Substitutions in a minibinder against a DUF2059 domain-containing protein

Target sequence, from an alphaproteobacterial DUF2059 domain-containing protein: MGSGLLKATVRLALASAALLVMTPVMAQTASPQDLTMGTNLSEADLQIMRADLRADKRKVTAETLDLTEAEAARFWPVYDRYIAELTVINNAKYALIKEYSEHFGSYNDAEATRFISRWLDVDVKADTLRKKYVPIVGKVLPGIKAASFFQIDRRLAMLINLGLSSQLPILQLQGAK

Starting minibinder, 78 residues: SKKLTQEQFDKFLKKSEKRLKKEGFTDENIEIILDAVRKIVEEIGLDTLTEDDLEYLEALVAALKLTVIVIHGAKPNP

Modelled complex:
């Protein structure tokens, strides 16, 4: 209970205005001033918040998936590898969101088609990764629990993607006032 | 599991607001996050959610924090 809340508080303070007072990190790694300056600041804040999201996903998974001690000991290393690979795939998604926020209003048809194709490519890669892990998780969990894990993980992914996309007006609206 | 009530959802939003303030988010960004949560829950339908779904809504808030950082931290040129 307390460790999850403490982690979220520390990460938010690091990514927010409170970063200036909460982090021991110096100027070249994660100082608040570095975090507020240009590209390095946005990237460092992004990575901290992505770690916070991963921690929340892990917490929901742990609280929902009913694992024995033996099952948990075998499952969590597999889960952590899966999340590490998914994190790399999702790097492109956040880059697309940033690009969209900067260019909305000036997309032409070719750019719009390229944007949505690149977004869908991320979704395809993420689901391809999930399929890869079905037999891998199946080696460490009974089939019903393995399927249940992917149901939980997909529910999280769908909700998170709805949250992200809710902040991106559809391209048809870029000329509207 | 029991359906999520409007009172429980409102309490979740108020707790989230207090937490976001303590974490240093501006009032503007907090309103962006909470308005998105309200809209999403309205789209899903509160009557389709249960008390267990509050944990999933925590993940949604975390994702919306990311959106705020990505969009506002990289601010489009005015």
């Amino acid at each position: 209970m307390g460790s999850g809340l403490l982690k979220a508080t520390v990460r938010l303070a690091l990514a927010s205005a409170a970063l200036l007072v909460m982090t021991p990190v110096m100027a070249q790694t994660a100082s608040p001033q570095d975090l507020t300056m240009g590209t390095n600041l946005s990237e460092a804040d992004l990575q901290i918040m992505r770690a916070d999201l991963r921690a929340d996903k892990r917490k929901v998974t742990a609280e929902t998936l009913d694992l024995t001690e033996a099952e948990a000991a075998r499952f969590w290393p597999v889960y952590d590898r899966y999340i590490a690979e998914l994190t790399v795939i999702n790097n492109a998604k956040y880059a697309l969101i940033k690009e969209y926020s900067e260019h909305f209003g000036s997309y032409n048809d070719a750019e719009a088609t390229r944007f949505i194709s690149r977004w869908l490519d991320v979704d395809v890669k993420a689901d391809t990764l999930r399929k890869k892990y079905v037999p891998i998780v199946g080696k460490v969990l009974p089939g019903i629990k393995a399927a249940s894990f992917f149901q939980i993980d997909r529910r999280l992914a769908m909700l998170i993607n709805l949250g992200l996309s809710s902040q991106l007006p559809i391209l048809q609206l870029q000329g509207a006032k | 599991s029991k359906k999520l009530t409007q009172e429980q959802f409102d309490k979740f939003l108020k707790k989230s607001e207090k937490r976001l303030k303590k974490e240093g988010f501006t009032d503007e960004n907090i309103e962006i996050i909470l308005d998105a949560v309200r809209k999403i829950v309205e789209e899903i339908g509160l009557d389709t959610l249960t008390e267990d779904d509050l944990e999933y809504l925590e993940a949604l808030v975390a994702a919306l924090k990311l959106t705020v950082i990505v969009i506002h931290g990289a601010k489009p040129n005015p």

The site is a mostly helical, largely nonpolar surface, which the binder meets mainly through its third helix. One end of that helix lies against target Val60, Arg155 and Leu156, with a salt bridge from binder Asp53 to the arginine. The middle crosses target Leu53, Leu159, Ile160 and Gly163, and the later turns reach target Met49, Tyr94, Ile97, Lys98 and Gln167.

All structures and binding effects described here are computed, not measured. Each mutant is compared with the parent sequence, meaning the best design up to that point, and every substitution is in the binder.

1. Isoleucine in place of Leu66 has a predicted consequence for complex formation: a gain. Both side chains sit on the third helix against target Met49, Arg50, Leu53 and Tyr94. Since the partners are unchanged, the likely explanation is shape, with isoleucine's branch nearer the backbone fitting this pocket better. Ile66 is carried forward.

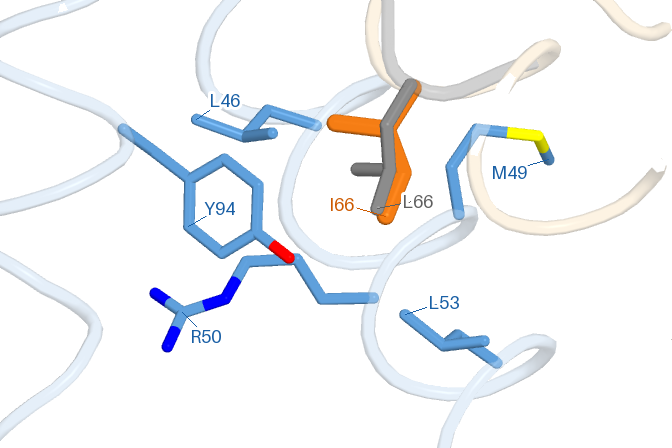
Isoleucine (orange) in place of Leu66 (gray), with target Leu46, Met49, Arg50, Leu53 and Tyr94 in blue. Dashes in these pictures mark polar contacts in a single prediction; some don't hold up in repeat predictions, and the text doesn't count them.

2. The bottom line on leucine in place of Ala62 is far poorer predicted binding. The alanine's methyl group, midway along the third helix, rests on target Leu53. With leucine, the binder has no reliable placement on the target. The helix probably lies too close here to admit a larger side chain, even a nonpolar one. Ala62 stays.

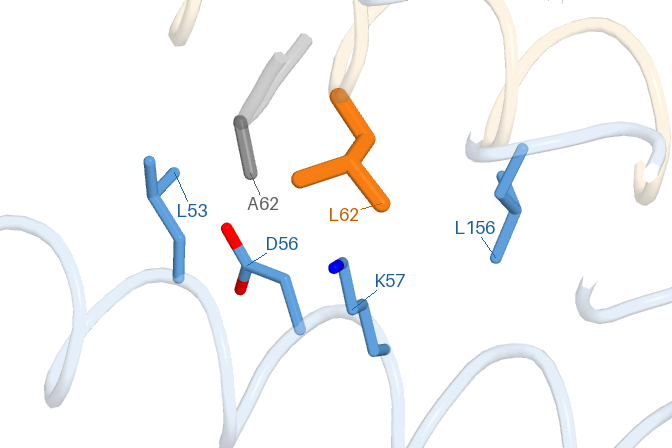
Leucine in place of Ala62, with target Leu53, Asp56, Lys57 and Leu156.

3. Valine in place of Ile40 is, as modelled, probably a neutral change. Either residue reaches target Leu162 from the second helix, so the extra carbon seems dispensable. The binder shifts, bringing its Ala63 against target Leu53 and taking its Pro76 away from target Asp45. The parent sequence keeps Ile40.

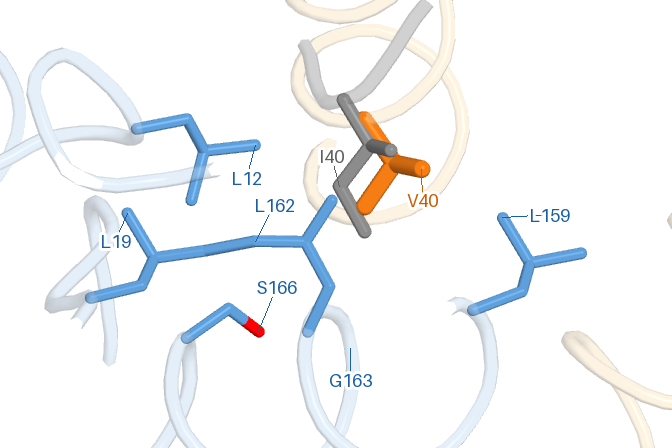
Valine in place of Ile40, with target Leu12, Leu159, Leu162 and Ser166.

4. Valine in place of Glu43, versus the parent sequence, is predicted to bind more weakly. The glutamate, on the second helix, has no consistent target partner, and valine only grazes target Arg11, Leu12 and Ala15. Binder Lys65 loses its packing against target Met49, and binder Pro76 leaves target Asp45. Valine's lower helix propensity may add to the cost. Glu43 stays.

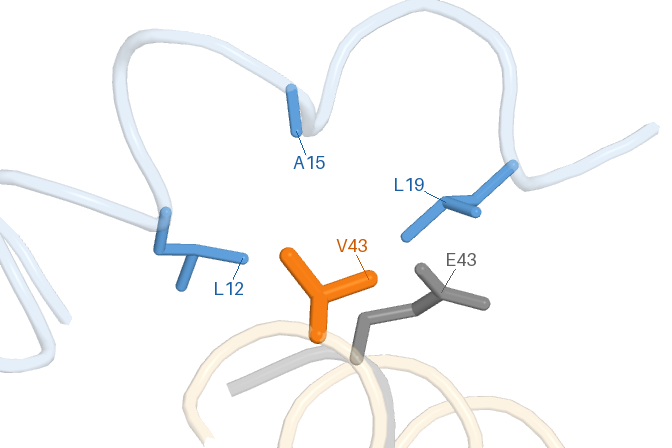
Valine in place of Glu43, with target Leu12, Ala15 and Leu19.

5. For tyrosine in place of Leu64, the computed consequence for complex formation is a large loss. The leucine, on the third helix, covers target Gly163 and Gln167, whereas the mutant yields no trustworthy model of the complex. Glycine lets a neighboring helix approach closely, which may leave no room for an aromatic ring. The substitution is dropped.

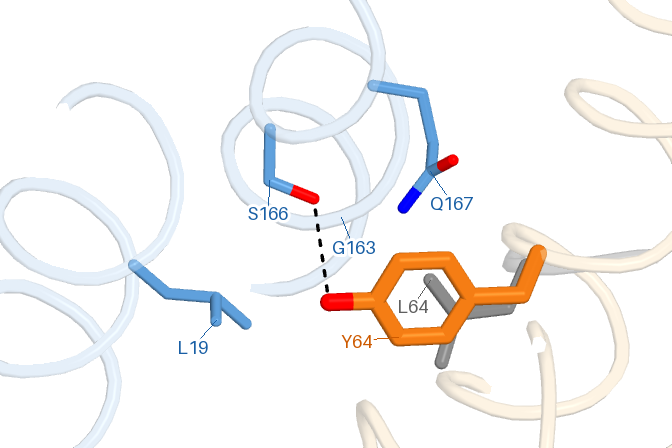
Tyrosine in place of Leu64, with target Leu19, Gly163, Ser166 and Gln167.

6. The bottom line on threonine in place of Ile44 is poorer predicted binding. This second-helix isoleucine only brushes target Ala8, while threonine sits against it and adds a backbone hydrogen bond with target Arg11. These added contacts do not explain the decline. Ile44 is retained.

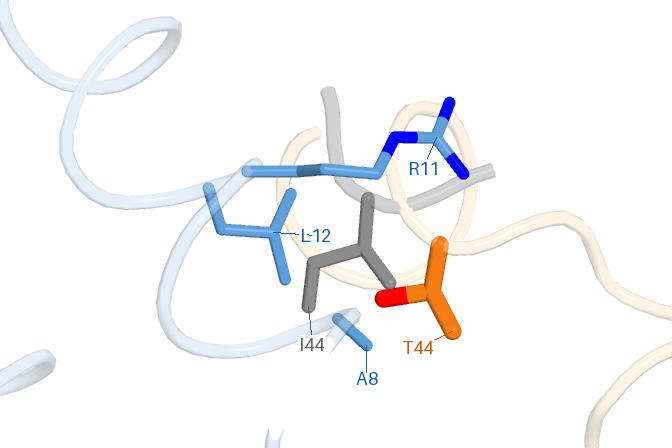
Threonine in place of Ile44, with target Ala8, Arg11 and Leu12.

7. Glutamine in place of Ile66 is expected to make a far worse binder. Isoleucine occupies the pocket formed by target Met49, Arg50, Leu53 and Tyr94, and with glutamine no dependable bound arrangement emerges. A site that accepts leucine and isoleucine presumably penalizes burial of a polar amide. Ile66 stays.

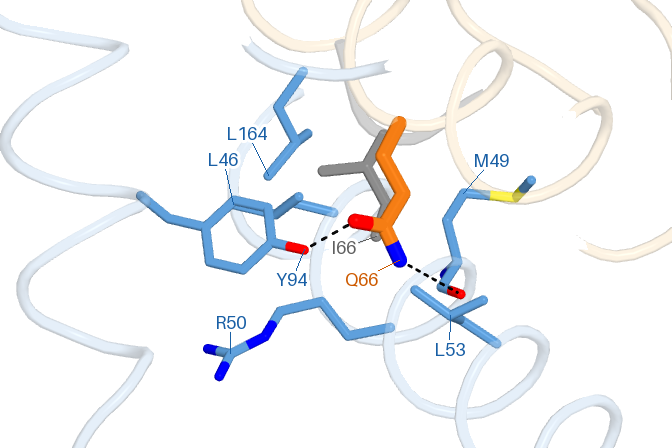
Glutamine in place of Ile66, with target Met49, Arg50, Leu53 and Tyr94.

8. Serine in place of Leu64, set against the parent sequence, gives much weaker modelled binding. Where leucine meets target Gly163 and Gln167, serine hardly reaches the glycine. The binder moves: its Tyr56 gains target Ile152 and Leu159 and its Ala63 gains target Gly163, but its Leu60 leaves target Leu159 and its Pro76 leaves target Asp45. The lost packing may outweigh the gains in this sequence. Serine is not adopted.

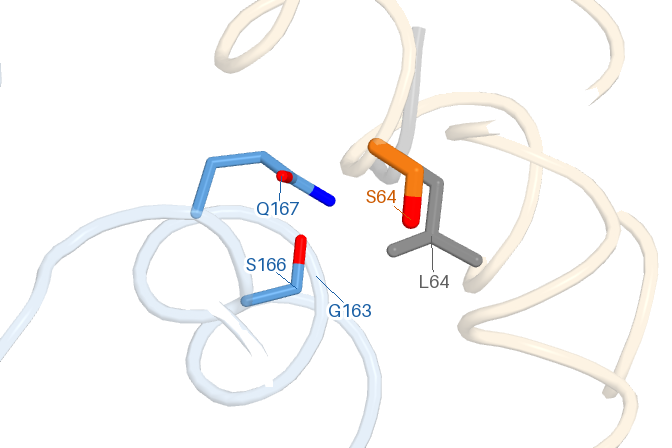
Serine in place of Leu64, with target Gly163, Ser166 and Gln167.

9. With glutamate in place of Ala59, the predicted effect on complex formation is a large loss. The alanine, on the third helix, lightly touches target Leu53, Asp56, Leu156 and Ile160, and the mutant cannot be placed with confidence. Glutamate probably crowds this mostly nonpolar space while bringing a like charge toward target Asp56. Ala59 stays.

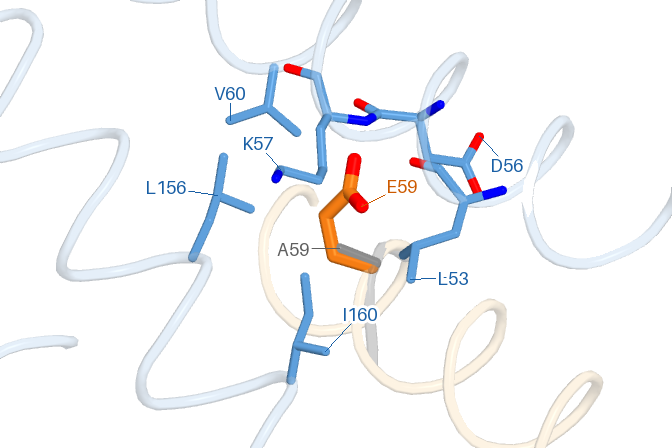
Glutamate in place of Ala59, with target Leu53, Asp56, Leu156 and Ile160.

10. Tyrosine in place of Ala62 comes down to far poorer predicted binding. The alanine's contact with target Leu53 gives way to a complex of uncertain geometry. An aliphatic and an aromatic replacement fare alike here, which points to size as the problem. Ala62 is kept.

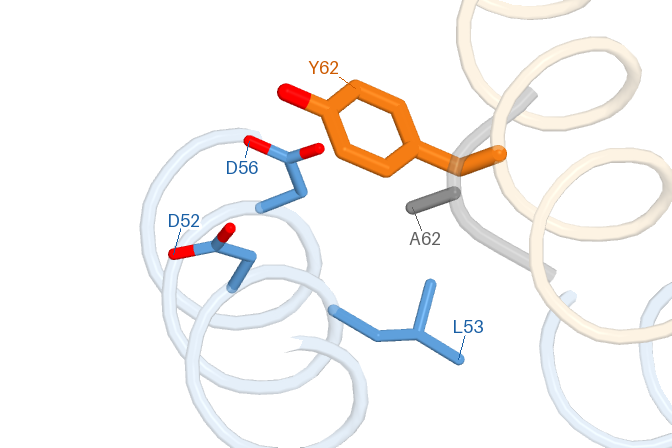
Tyrosine in place of Ala62, with target Asp52, Leu53 and Asp56.

11. Isoleucine in place of Val70 is, by prediction, probably a better binder. Late in the third helix, valine contacts target Leu46, Ile97 and Lys98. Isoleucine keeps these and, as the binder shifts, also reaches target Tyr94. The added carbon plausibly fills spare room beside that ring. Ile70 joins Ile66 in the parent sequence.

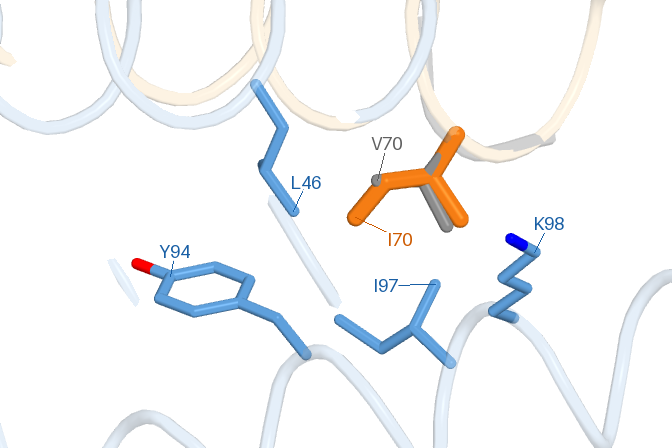
Isoleucine in place of Val70, with target Leu46, Tyr94, Ile97 and Lys98.

12. Glutamate in place of Pro78, versus the parent sequence, is computed to bind more weakly. Neither residue holds a contact with the target from this position at the end of the binder's tail. The binder nevertheless shifts, and its Lys65 and Ile69 come off target Met49 and Leu46, respectively, so the effect appears indirect. Pro78 stays.

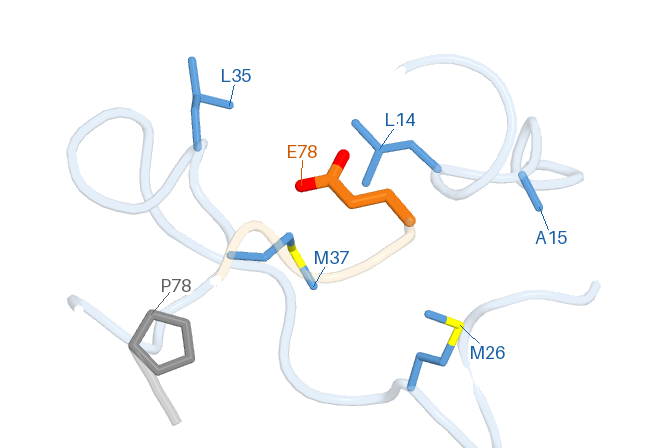
Glutamate in place of Pro78, with target Leu14, Ala15, Met26, Leu35 and Met37.

13. Alanine in place of both Lys65 and Thr67 makes essentially no predicted difference to complex formation. On the third helix, Ala65 gives up lysine's salt bridge to target Asp52 and most of its contact with target Met49, while Ala67 meets target Leu164 and Gln167 as threonine does. In the shifted complex, binder Ile40, Tyr56 and Ala63 gain target Leu12, Leu159 and Leu164, respectively, and binder Leu60 and Ile69 lose target Leu159 and Leu46. Gains and losses may cancel, and the substitutions cannot be judged separately. Neither is kept.

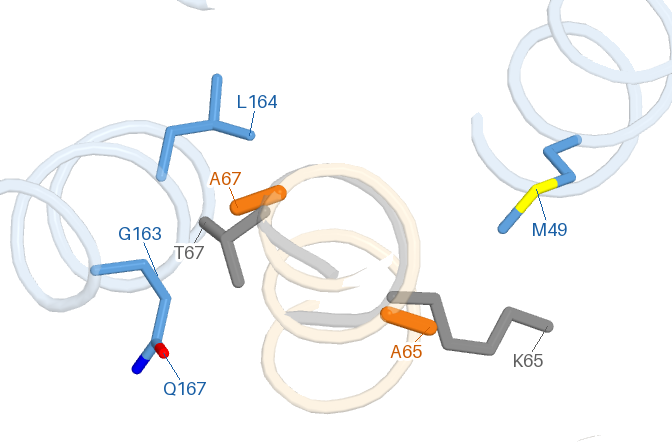
Alanine in place of Lys65 and Thr67, with target Met49, Gly163, Leu164 and Gln167.

14. The bottom line on asparagine in place of Pro78 is poorer modelled binding. Again the tail residue has no lasting target partner, and again the binder moves. Its Ala63 gains target Leu164, but its Lys65 loses target Met49 and the salt bridge to target Asp52, and its Ile69 loses target Leu46. Both replacements suggest that proline's rigidity helps, and Pro78 is retained.

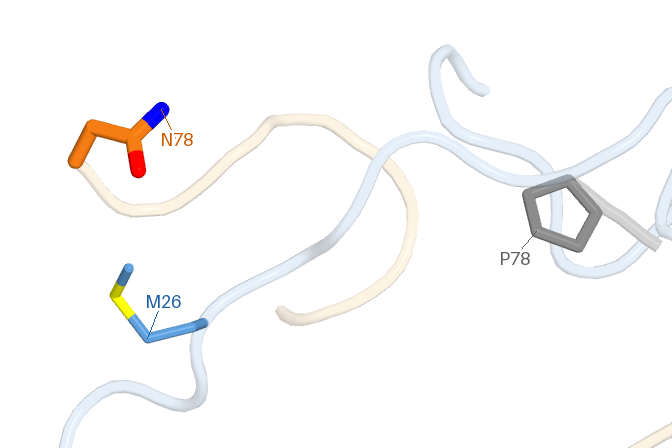
Asparagine in place of Pro78, with target Met26.

15. Threonine in place of Leu64, together with leucine in place of Ile69, is expected to make a better binder. On the third helix, Thr64 only skims target Gly163 and Ser166, where leucine lies against target Gly163 and Gln167. Position 69 trades target Asp45 and Leu46 for the nonpolar Leu41 and Met49. As the binder resettles, its Tyr56 gains target Ile152 and Leu159, its Ala63 gains target Gly163, and its Lys65 loses the salt bridge to target Asp52. Serine at 64 brings the same Tyr56 and Ala63 contacts yet fares badly, so they alone cannot explain the gain. Threonine's methyl group, the new Leu69 packing or both may be responsible. Both substitutions are carried forward.

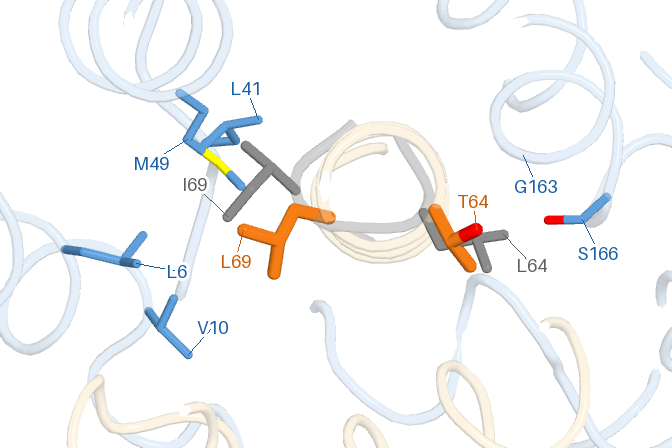
Threonine in place of Leu64 and leucine in place of Ile69, with target Leu41, Met49, Gly163 and Ser166.

16. Arginine in place of Ile32, versus the parent sequence, is about equivalent in predicted binding. The second-helix isoleucine just grazes target Gln167, whereas arginine forms a salt bridge with target Asp34 in a shifted complex. Such a pair may do little more than repay the cost of taking its charges away from water. Ile32 stays.

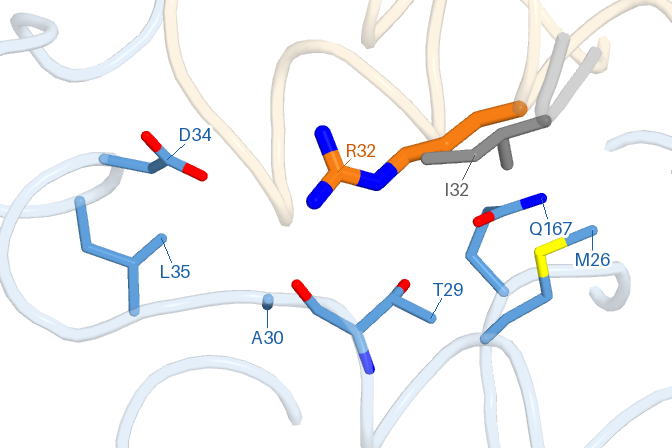
Arginine in place of Ile32, with target Met26, Asp34, Leu35 and Gln167.

The best design overall is mutant 15, which carries Thr64, Ile66, Leu69 and Ile70. It is predicted to bind far better than the starting minibinder, and its interface is modelled with confidence.

Final sequence: SKKLTQEQFDKFLKKSEKRLKKEGFTDENIEIILDAVRKIVEEIGLDTLTEDDLEYLEALVAATKITVLIIHGAKPNP

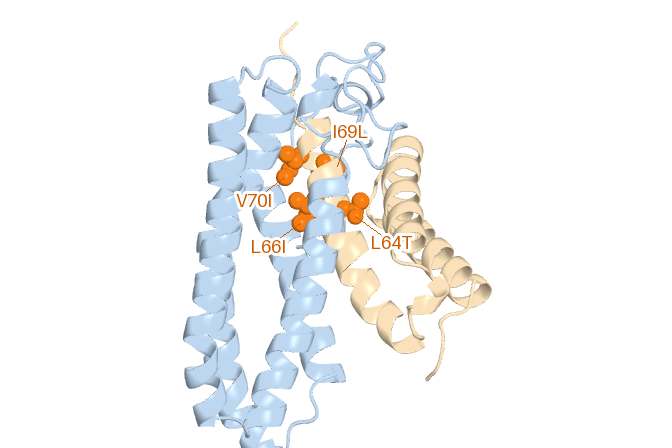
The final complex, with the target pale blue, the binder pale orange and the side chains that differ from the start as orange spheres.

The predictions favor a binder that lays a closely fitted, mostly nonpolar helix along this site. They prefer isoleucine at binder position 66, among target Met49, Arg50, Leu53 and Tyr94, and at 70, against target Ile97 and Lys98. Alanine suits binder positions 59 and 62, where space appears tight. Thr64 and Leu69 are supported only as a pair.

In the final model, binder Tyr56, Leu60 and Ala63 cover the target helix from Ile152 to Leu164, binder Asp53 pairs with target Arg155, binder Ile71 meets target Ser101, Gln167 and Leu168, and binder His72 makes a backbone hydrogen bond with target Thr36. These positions are not varied, so their preferences remain open.

The predictions argue against bulk at binder position 62, glutamate at 59, a polar amide at 66, and tyrosine or serine at 64. They also favor keeping binder Glu43, Ile44 and Pro78, although these make little or no contact with the target. Fit along the third helix appears to count for more than an added polar contact at the edge of the site.